Nanobody design against the phosphorelay protein LuxU

The surface covered by the nanobody on LuxU, a phosphorelay protein from Vibrio, was almost entirely helical. It combined hydrophobic leucine, valine, methionine and phenylalanine side chains with glutamines, glutamates and a stretch rich in glycine and serine.

Target sequence: MAESYLELTKLEQLKVQVGEAMFPTLLGLFKQELNEYREQLVGGDAEQIGRICHAIKGSAPSFGAKPLTQLATEMDLLFKSGRKEELQQQVPQLLEMLSNTEQGVNKLL

Starting nanobody: QVQLVESGGGLVQAGGSLRLSCAASGFTDSILFEGWYRQAPGKEREFVAAIEYRGGNPYYADSVKGRFTISRDNAKNTVYLQMNSLKPEDTAVYYCAVFARRPTSYGSLKLYWGQGTQVTVSS

Predicted starting complex, target first:
Amino acid sequence: MAESYLELTKLEQLKVQVGEAMFPTLLGLFKQELNEYREQLVGGDAEQIGRICHAIKGSAPSFGAKPLTQLATEMDLLFKSGRKEELQQQVPQLLEMLSNTEQGVNKLL
Amino acid sequence: QVQLVESGGGLVQAGGSLRLSCAASGFTDSILFEGWYRQAPGKEREFVAAIEYRGGNPYYADSVKGRFTISRDNAKNTVYLQMNSLKPEDTAVYYCAVFARRPTSYGSLKLYWGQGTQVTVSS
């Protein structure tokens, strides 16, 4: 369900910090980021995949996207270790995780 | 290293106008939005207005729509709040706020606050 892709307690903490009026806007910005990452991954080389995984590690934790963060962290390690074929093999899983996380955000909007 | 400096507050009669400024420094390309919150005595801090860093789309609390305008000068890295048709109910300390990713922290998004500037609207 949406809770399995997003930690609701983390999102409530964020809502308190930014206020109820801005919270939907912040979720919308995160959703847009997730969609952009999916588009950039199509046909991307190892360098681009690595940059995307690094960016996900930077933003996703604040939104409580724990499974997405974990996968991006694992893939970032593959990239940094020069294991480019294994990195590429994980892209379908990353695309699915990005889609599922985005659907979770949609249910909260 | 991160600094938010507000200015432009003061005392004004009802119906008057003020323009608040917030100069931001120490931020890089991690800013998501910039805006203004206010806190009246004995009340909780409340949202006033915000502007998206990329694209410049503005947002307003219902209580200020049509009276307040938020804008951003990218060259000066400064956000403005033009406050028109001021009412005694607008009396508050106004805080500049930036929601950004910390430049030294991995994955850590944070809302930064300025020191506040007093706006007092007399009858």
């Amino acid at each position: 369900m949406a809770e399995s892709y997003l930690e609701l307690t983390k999102l409530e903490q964020l809502k308190v910090q930014v206020g109820e009026a801005m919270f939907p806007t912040l979720l919308g910005l995160f959703k847009q980021e997730l969609n952009e990452y999916r588009e950039q991954l199509v046909g991307g080389d190892a360098e681009q995949i690595g940059r995307i995984c690094h960016a996900i590690k930077g933003s996703a934790p604040s939104f409580g996207a724990k499974p997405l963060t974990q996968l991006a962290t694992e893939m970032d390690l593959l990239f940094k270790s020069g294991r480019k074929e294994e990195l590429q093999q994980q892209v379908p899983q990353l695309l699915e995780m990005l889609s599922n996380t985005e659907q979770g955000v949609n249910k909260l909007l | 290293q991160v600094q938010l400096v507000e200015s432009g507050g003061g005392l004004v009669q009802a119906g008057g106008s003020l323009r608040l400024s917030c100069a931001a420094s120490g931020f890089t390309d991690s800013i998501l939005f910039e805006g203004w919150y206010r806190q009246a005595p004995g009340k909780e801090r409340e949202f006033v207005a915000a502007i998206e860093y990329r694209g410049g789309n503005p947002y307003y609390a219902d209580s200020v729509k049509g009276r307040f305008t938020i804008s951003r000068d990218n060259a000066k890295n400064t956000v403005y709040l033009q406050m028109n048709s001021l009412k005694p109910e607008d009396t508050a300390v106004y805080y500049c706020a930036v929601f950004a990713r910390r430049p030294t922290s991995y994955g850590s998004l944070k809302l930064y606050w300025g020191q506040g500037t007093q706006v007092t609207v007399s009858s």

Binding was never measured, and all structures and outcomes here were computed predictions. Each trial modified the best design so far, called the template. Residues are numbered sequentially along each chain, not by an antibody scheme.

1. With R101Y, in CDR3, the binder was expected to bind about as tightly as before. Neither version could be placed reliably on the target, so no contacts explained the result, and the starting design remained the template.

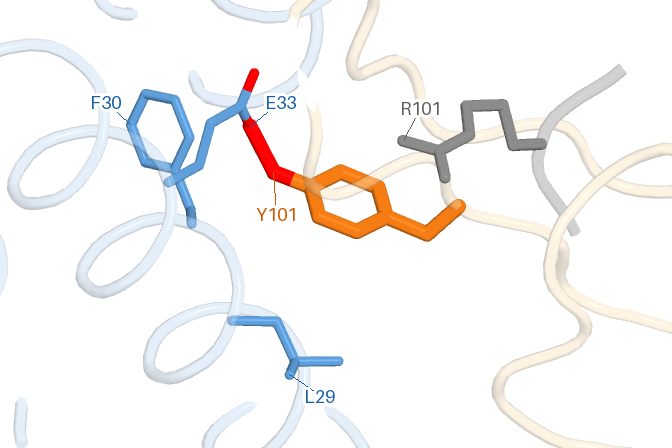
R101Y near target Leu29, Phe30 and Glu33, with the old binder overlaid on the new pose (old side chain gray, new orange, target residues blue). These views use one predicted model apiece and draw its polar contacts as dashes; the text counts only contacts that most of the models share.

2. Making Y106F/K110R/L111V in CDR3 was predicted to compromise binding. The substitutions were chemically conservative, but with the binding mode uncertain before and after, the cause remained unknown. They were dropped.

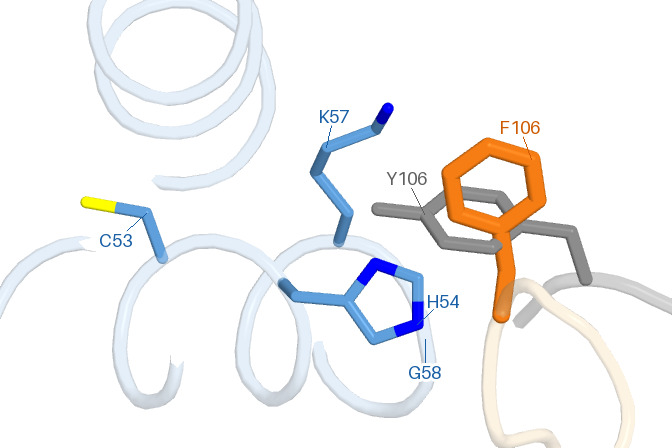
Y106F with target Cys53, His54, Lys57 and Gly58.

3. For predicted binding, P58T/F99I/R101Y was beneficial, and it became the template. A defined pose emerged in which CDR3 Tyr101 hydrogen-bonded to target Glu33 and lay against target Ser59, while CDR3 Ile99 grazed the target's hydrophobic Met22 and Leu26. Thr58, in CDR2, made no consistent contact. Since R101Y alone had been neutral, the gain apparently required at least one of the other substitutions.

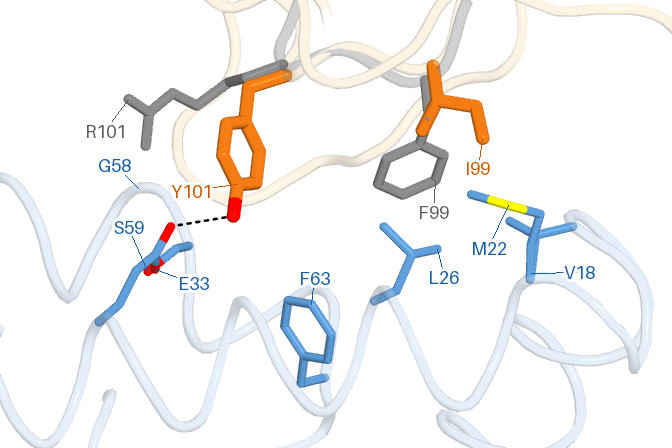
R101Y and F99I with target Met22, Leu26, Glu33 and Ser59.

4. The prediction was that A50D/S108W/L111I weakened binding greatly, and it was rejected. In the template, CDR2 Ala50 rested on target Met22, CDR3 Ser108 skimmed target Gly58 and Ser62, and CDR3 Leu111 lay against target Gln17 and Val18. The variant had no reliable pose. A charge beside the methionine or a bulky indole close to the helix could have been responsible.

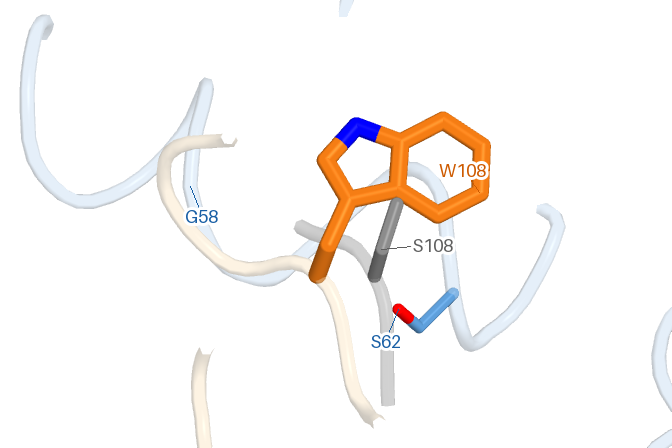
S108W, overlaid on the earlier pose, with target Gly58 and Ser62.

5. Against the target, the E52R/Y106G/S108A variant was predicted to perform worse than the template and was set aside. CDR2 Glu52 had lacked a stable contact. In CDR3, Tyr106 had brushed target Lys57 and Pro61, and Ser108 target Gly58 and Ser62. Such marginal contacts did not explain why the pose became uncertain.

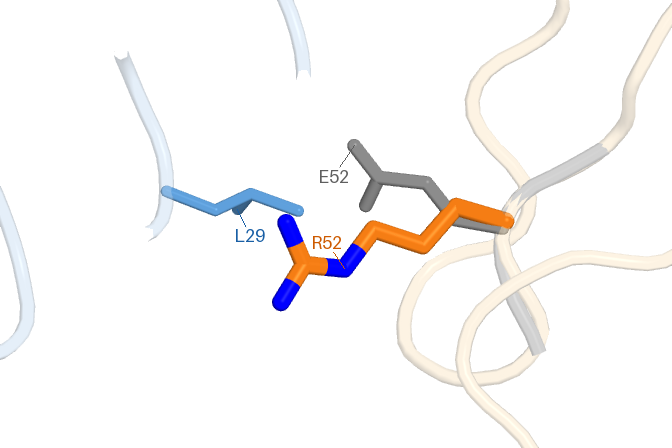
E52R, overlaid on the earlier pose, with target Leu29.

6. L32W/A50I/L109I was a loss for modelled binding, left the pose unresolved and was discarded. CDR1 Leu32 had no regular partner, but binder Ala50 had sat on target Met22. CDR3 Leu109 had nestled against target Leu14, Ser62 and Phe63, its backbone hydrogen-bonded to that serine. Beta-branched isoleucine may have fitted poorly at either of these contact sites.

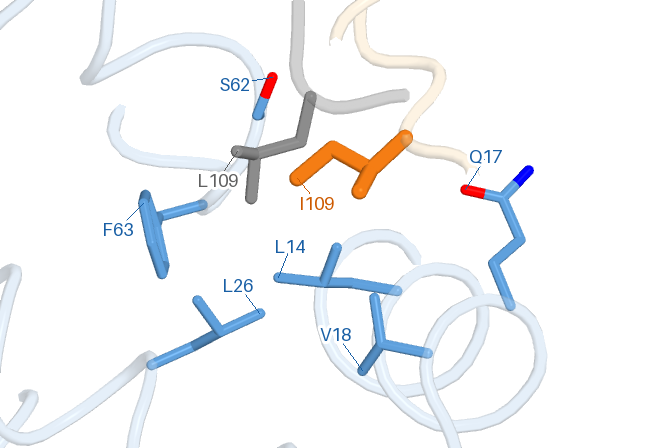
L109I with target Leu14, Leu26, Ser62 and Phe63.

7. With Y59H/G107R, the binder was expected to bind less tightly, so the template stood. CDR2 Tyr59 had leaned on target Thr25, and CDR3 Gly107 had lightly touched the target stretch from Lys57 to Ser62. The variant could not be placed with confidence, perhaps because arginine needed room that this close approach did not offer.

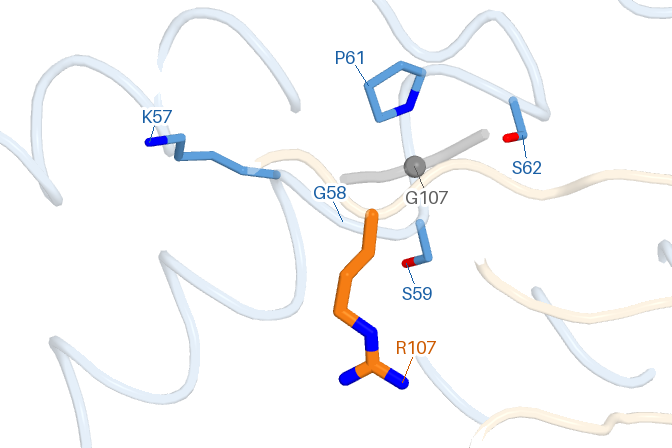
G107R, overlaid on the earlier pose, with target Lys57, Gly58, Ser59, Pro61 and Ser62.

8. Making Y59Q was predicted to improve binding, and it was carried forward. Where the CDR2 tyrosine had only packed against target Thr25, glutamine hydrogen-bonded to that residue and to the backbone of target Ala21. Its flexible amide probably suited these polar groups better than a ring did. Binder Ile99 also settled against target Met22 and Leu26, although binder Phe33 lost its packing with target Leu29.

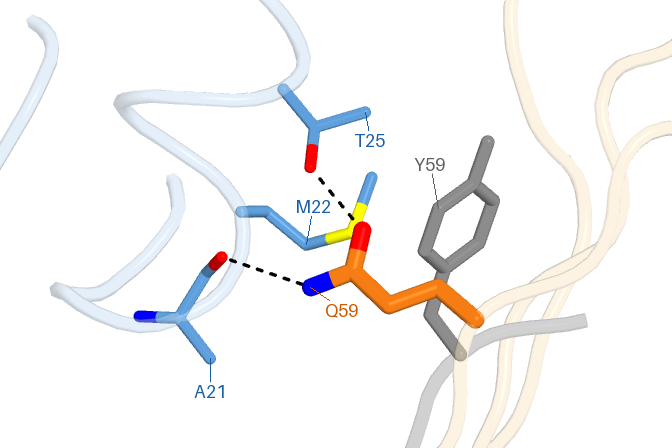
Y59Q with target Ala21, Met22 and Thr25.

9. For predicted binding, L32I/Y101S/L111N was strongly detrimental, and it was rejected. Binder Leu32 had covered target Leu29, binder Tyr101 had rested on target Ser59, and binder Leu111 had just reached target Gln17 and Val18. No dependable pose remained. Small polar residues at the CDR3 positions may have removed too much packing surface.

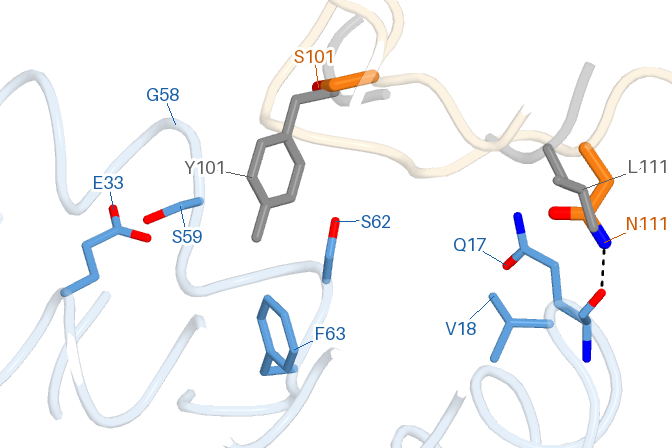
L111N and Y101S with target Gln17, Val18, Glu33 and Ser59.

10. The calculation suggested that L32I/Y101Q/Y106I weakened binding, and it was not kept. Binder Gln101 and Ile106 preserved the packing against target Ser59 and Lys57, respectively, but binder Ile32 only grazed target Leu29. Elsewhere in CDR3, Ile99 lost its packing with target Met22, Leu109 its packing with target Leu14, and Gly107 its backbone hydrogen bond to target Ser62. The cost therefore seemed to be spread across the interface.

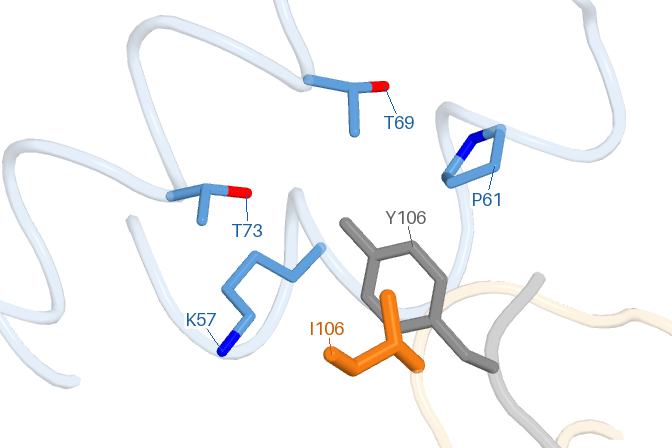
Y106I with target Lys57, Pro61, Thr69 and Thr73.

11. Against the target, the K110E/L111I variant was predicted to outperform the template, and replaced it. Both CDR3 positions had made only glancing contact with target Gln17. Now Glu110 hydrogen-bonded to it and Ile111 packed against it. A carboxylate readily accepts a hydrogen bond from a glutamine amide, which may have helped, but neither substitution was tested alone.

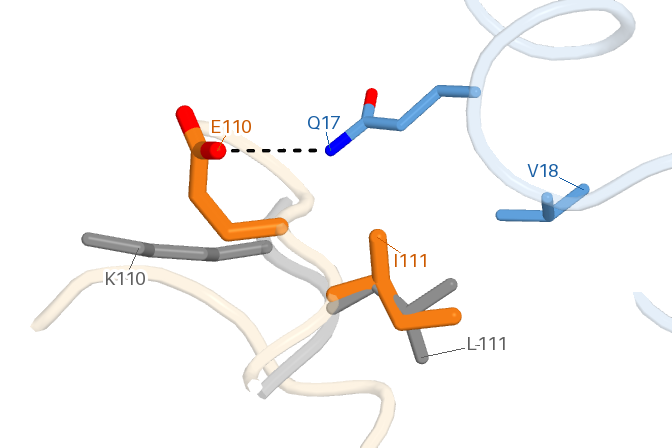
L111I and K110E with target Gln17 and Val18.

12. E34M/Q59Y/Y101R was a large loss for computed binding and was discarded. Binder Arg101 formed a salt bridge with target Glu33 in place of the tyrosine's packing on target Ser59, and framework Tyr37 gained packing with target Val18. CDR1 position 34 stayed out of steady contact. However, binder Tyr59 gave up the hydrogen bonds to target Ala21 and Thr25, binder Ile99 lost its packing with target Val18 and Leu26, and binder Gly107 lost a backbone hydrogen bond to target Gly58. These losses apparently outweighed the new charge pair.

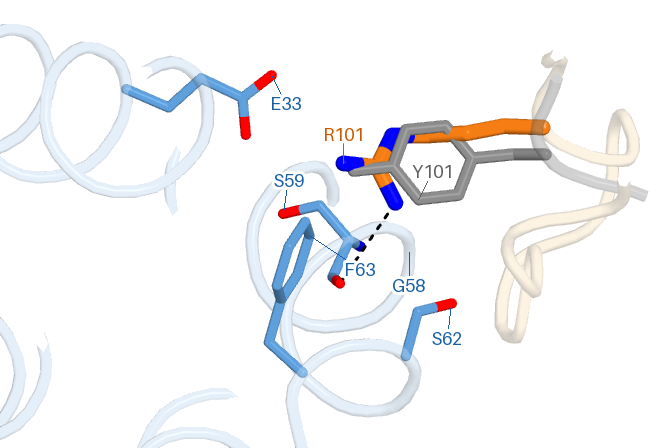
Y101R with target Glu33, Gly58, Ser59, Ser62 and Phe63.

13. With S30N/Y53R/G55N, the binder was expected to bind more tightly, and this became the template. None of these CDR1 and CDR2 positions consistently touched the target before or after, so the contacts left the gain unexplained.

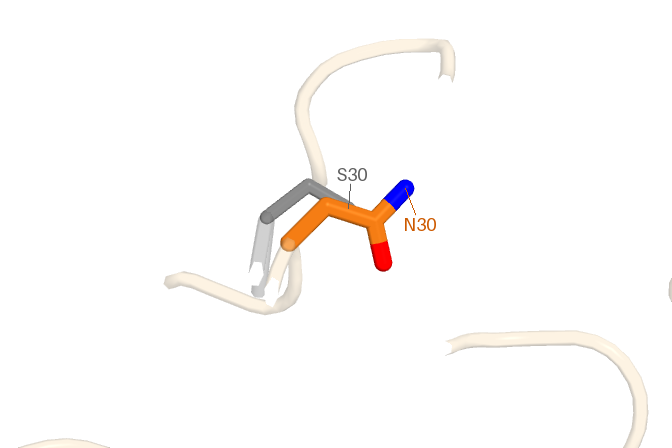
S30N, with no target residue near enough to be drawn.

14. Making E110N/I111N was predicted to compromise binding severely, and the template was retained. Binder Glu110, by then only brushing target Gln17, gave way to an asparagine that hydrogen-bonded to it. Binder Asn111 exchanged the isoleucine's packing on that glutamine for a hydrogen bond to its backbone, and binder Ile99 gained packing with target Met22. The new bonds, which must compete with water, probably failed to repay the lost nonpolar contact.

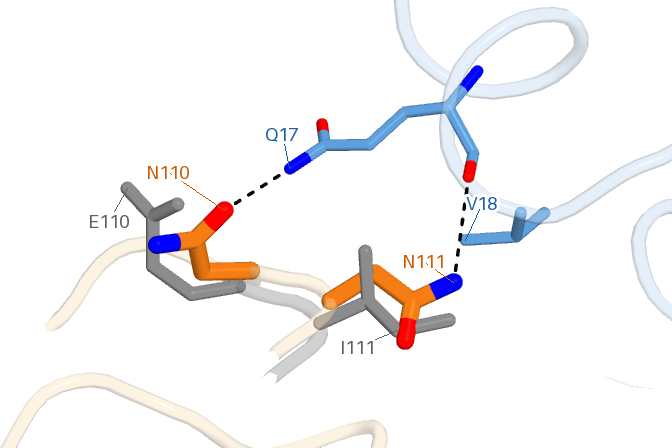
I111N and E110N with target Gln17 and Val18.

15. For modelled binding, R102D/Y106G/S108A in CDR3 was beneficial, and it was adopted. Binder Ala108 made a backbone-to-backbone hydrogen bond with target Gly58, where serine had merely skimmed target Ser62. The light contact of binder position 106 moved from target Lys57 to Gly58, and binder position 102 still had no steady partner. Binder Tyr101 gained a hydrogen bond and packing with target Glu33. Smaller residues may have let the loop settle closer, although Y106G/S108A had fared worse alongside E52R in trial 5, so context evidently mattered.

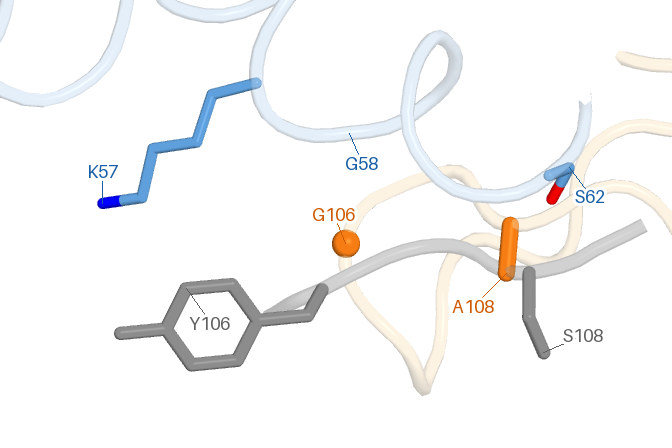
S108A and Y106G with target Lys57, Gly58 and Ser62.

16. The prediction was that R54S/Q59Y/I111V weakened binding sharply, and it was rejected. In CDR2, Ser54 lost the arginine's salt bridge to target Glu36, and Tyr59 traded hydrogen bonds with target Ala21 and Thr25 for packing on the threonine. Binder Val111 still lay against target Gln17 and added Val18, while binder Leu109 gained target Leu14. The pose shifted, however, and binder Ile99 and Tyr101 lost their hold on target Leu26 and Glu33, respectively. The missing CDR2 polar contacts were a plausible cause.

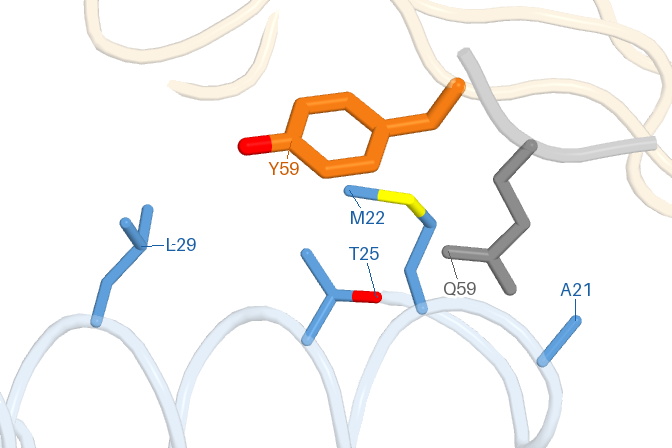
Q59Y with target Ala21, Met22, Thr25 and Leu29.

The best design overall came from trial 15 and accumulated the substitutions of trials 3, 8, 11, 13 and 15. It was predicted to bind far better than the start, with a confidently modelled interface.

Final sequence: QVQLVESGGGLVQAGGSLRLSCAASGFTDNILFEGWYRQAPGKEREFVAAIERRNGNTQYADSVKGRFTISRDNAKNTVYLQMNSLKPEDTAVYYCAVIAYDPTSGGALEIYWGQGTQVTVSS

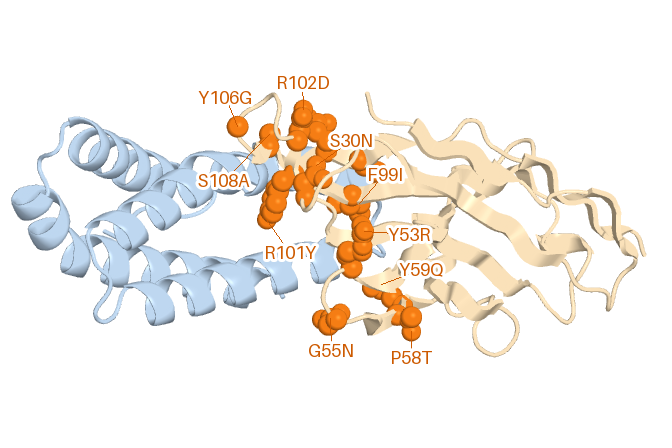
The final complex, with the target pale blue, the binder pale orange and side chains that differ from the start as orange spheres.

The predictions favored hydrophobic cover over the target's nonpolar residues. Binder Phe33, Phe47 and Ala50 met target Met22, while binder Phe33, Ile99 and Leu109 met target Leu26. Binder Leu109 also reached target Phe63, binder Leu32 covered target Leu29, and framework Tyr37 packed on target Val18 and hydrogen-bonded to its backbone.

Around this core, the clearest preference was for glutamine at binder position 59, facing target Ala21 and Thr25, the only gain isolated by a single substitution. Grouped substitutions also supported arginine at binder position 54 for target Glu36, tyrosine at 101 for target Glu33 and Ser59, and isoleucine at 111 for target Gln17. In the best design, CDR3 positions 106 to 108 were small, and the backbone of binder Ala108 and Leu109 hydrogen-bonded to target Gly58 and Ser62, respectively.

The predictions disfavored binders with charge or bulk at 50, large residues at 107 or 108, asparagine at 111, a return to tyrosine at 59, or replacement of Leu32 or Tyr101, although each was tried only alongside other changes. They also argued against gaining a salt bridge or hydrogen bond at the expense of established packing.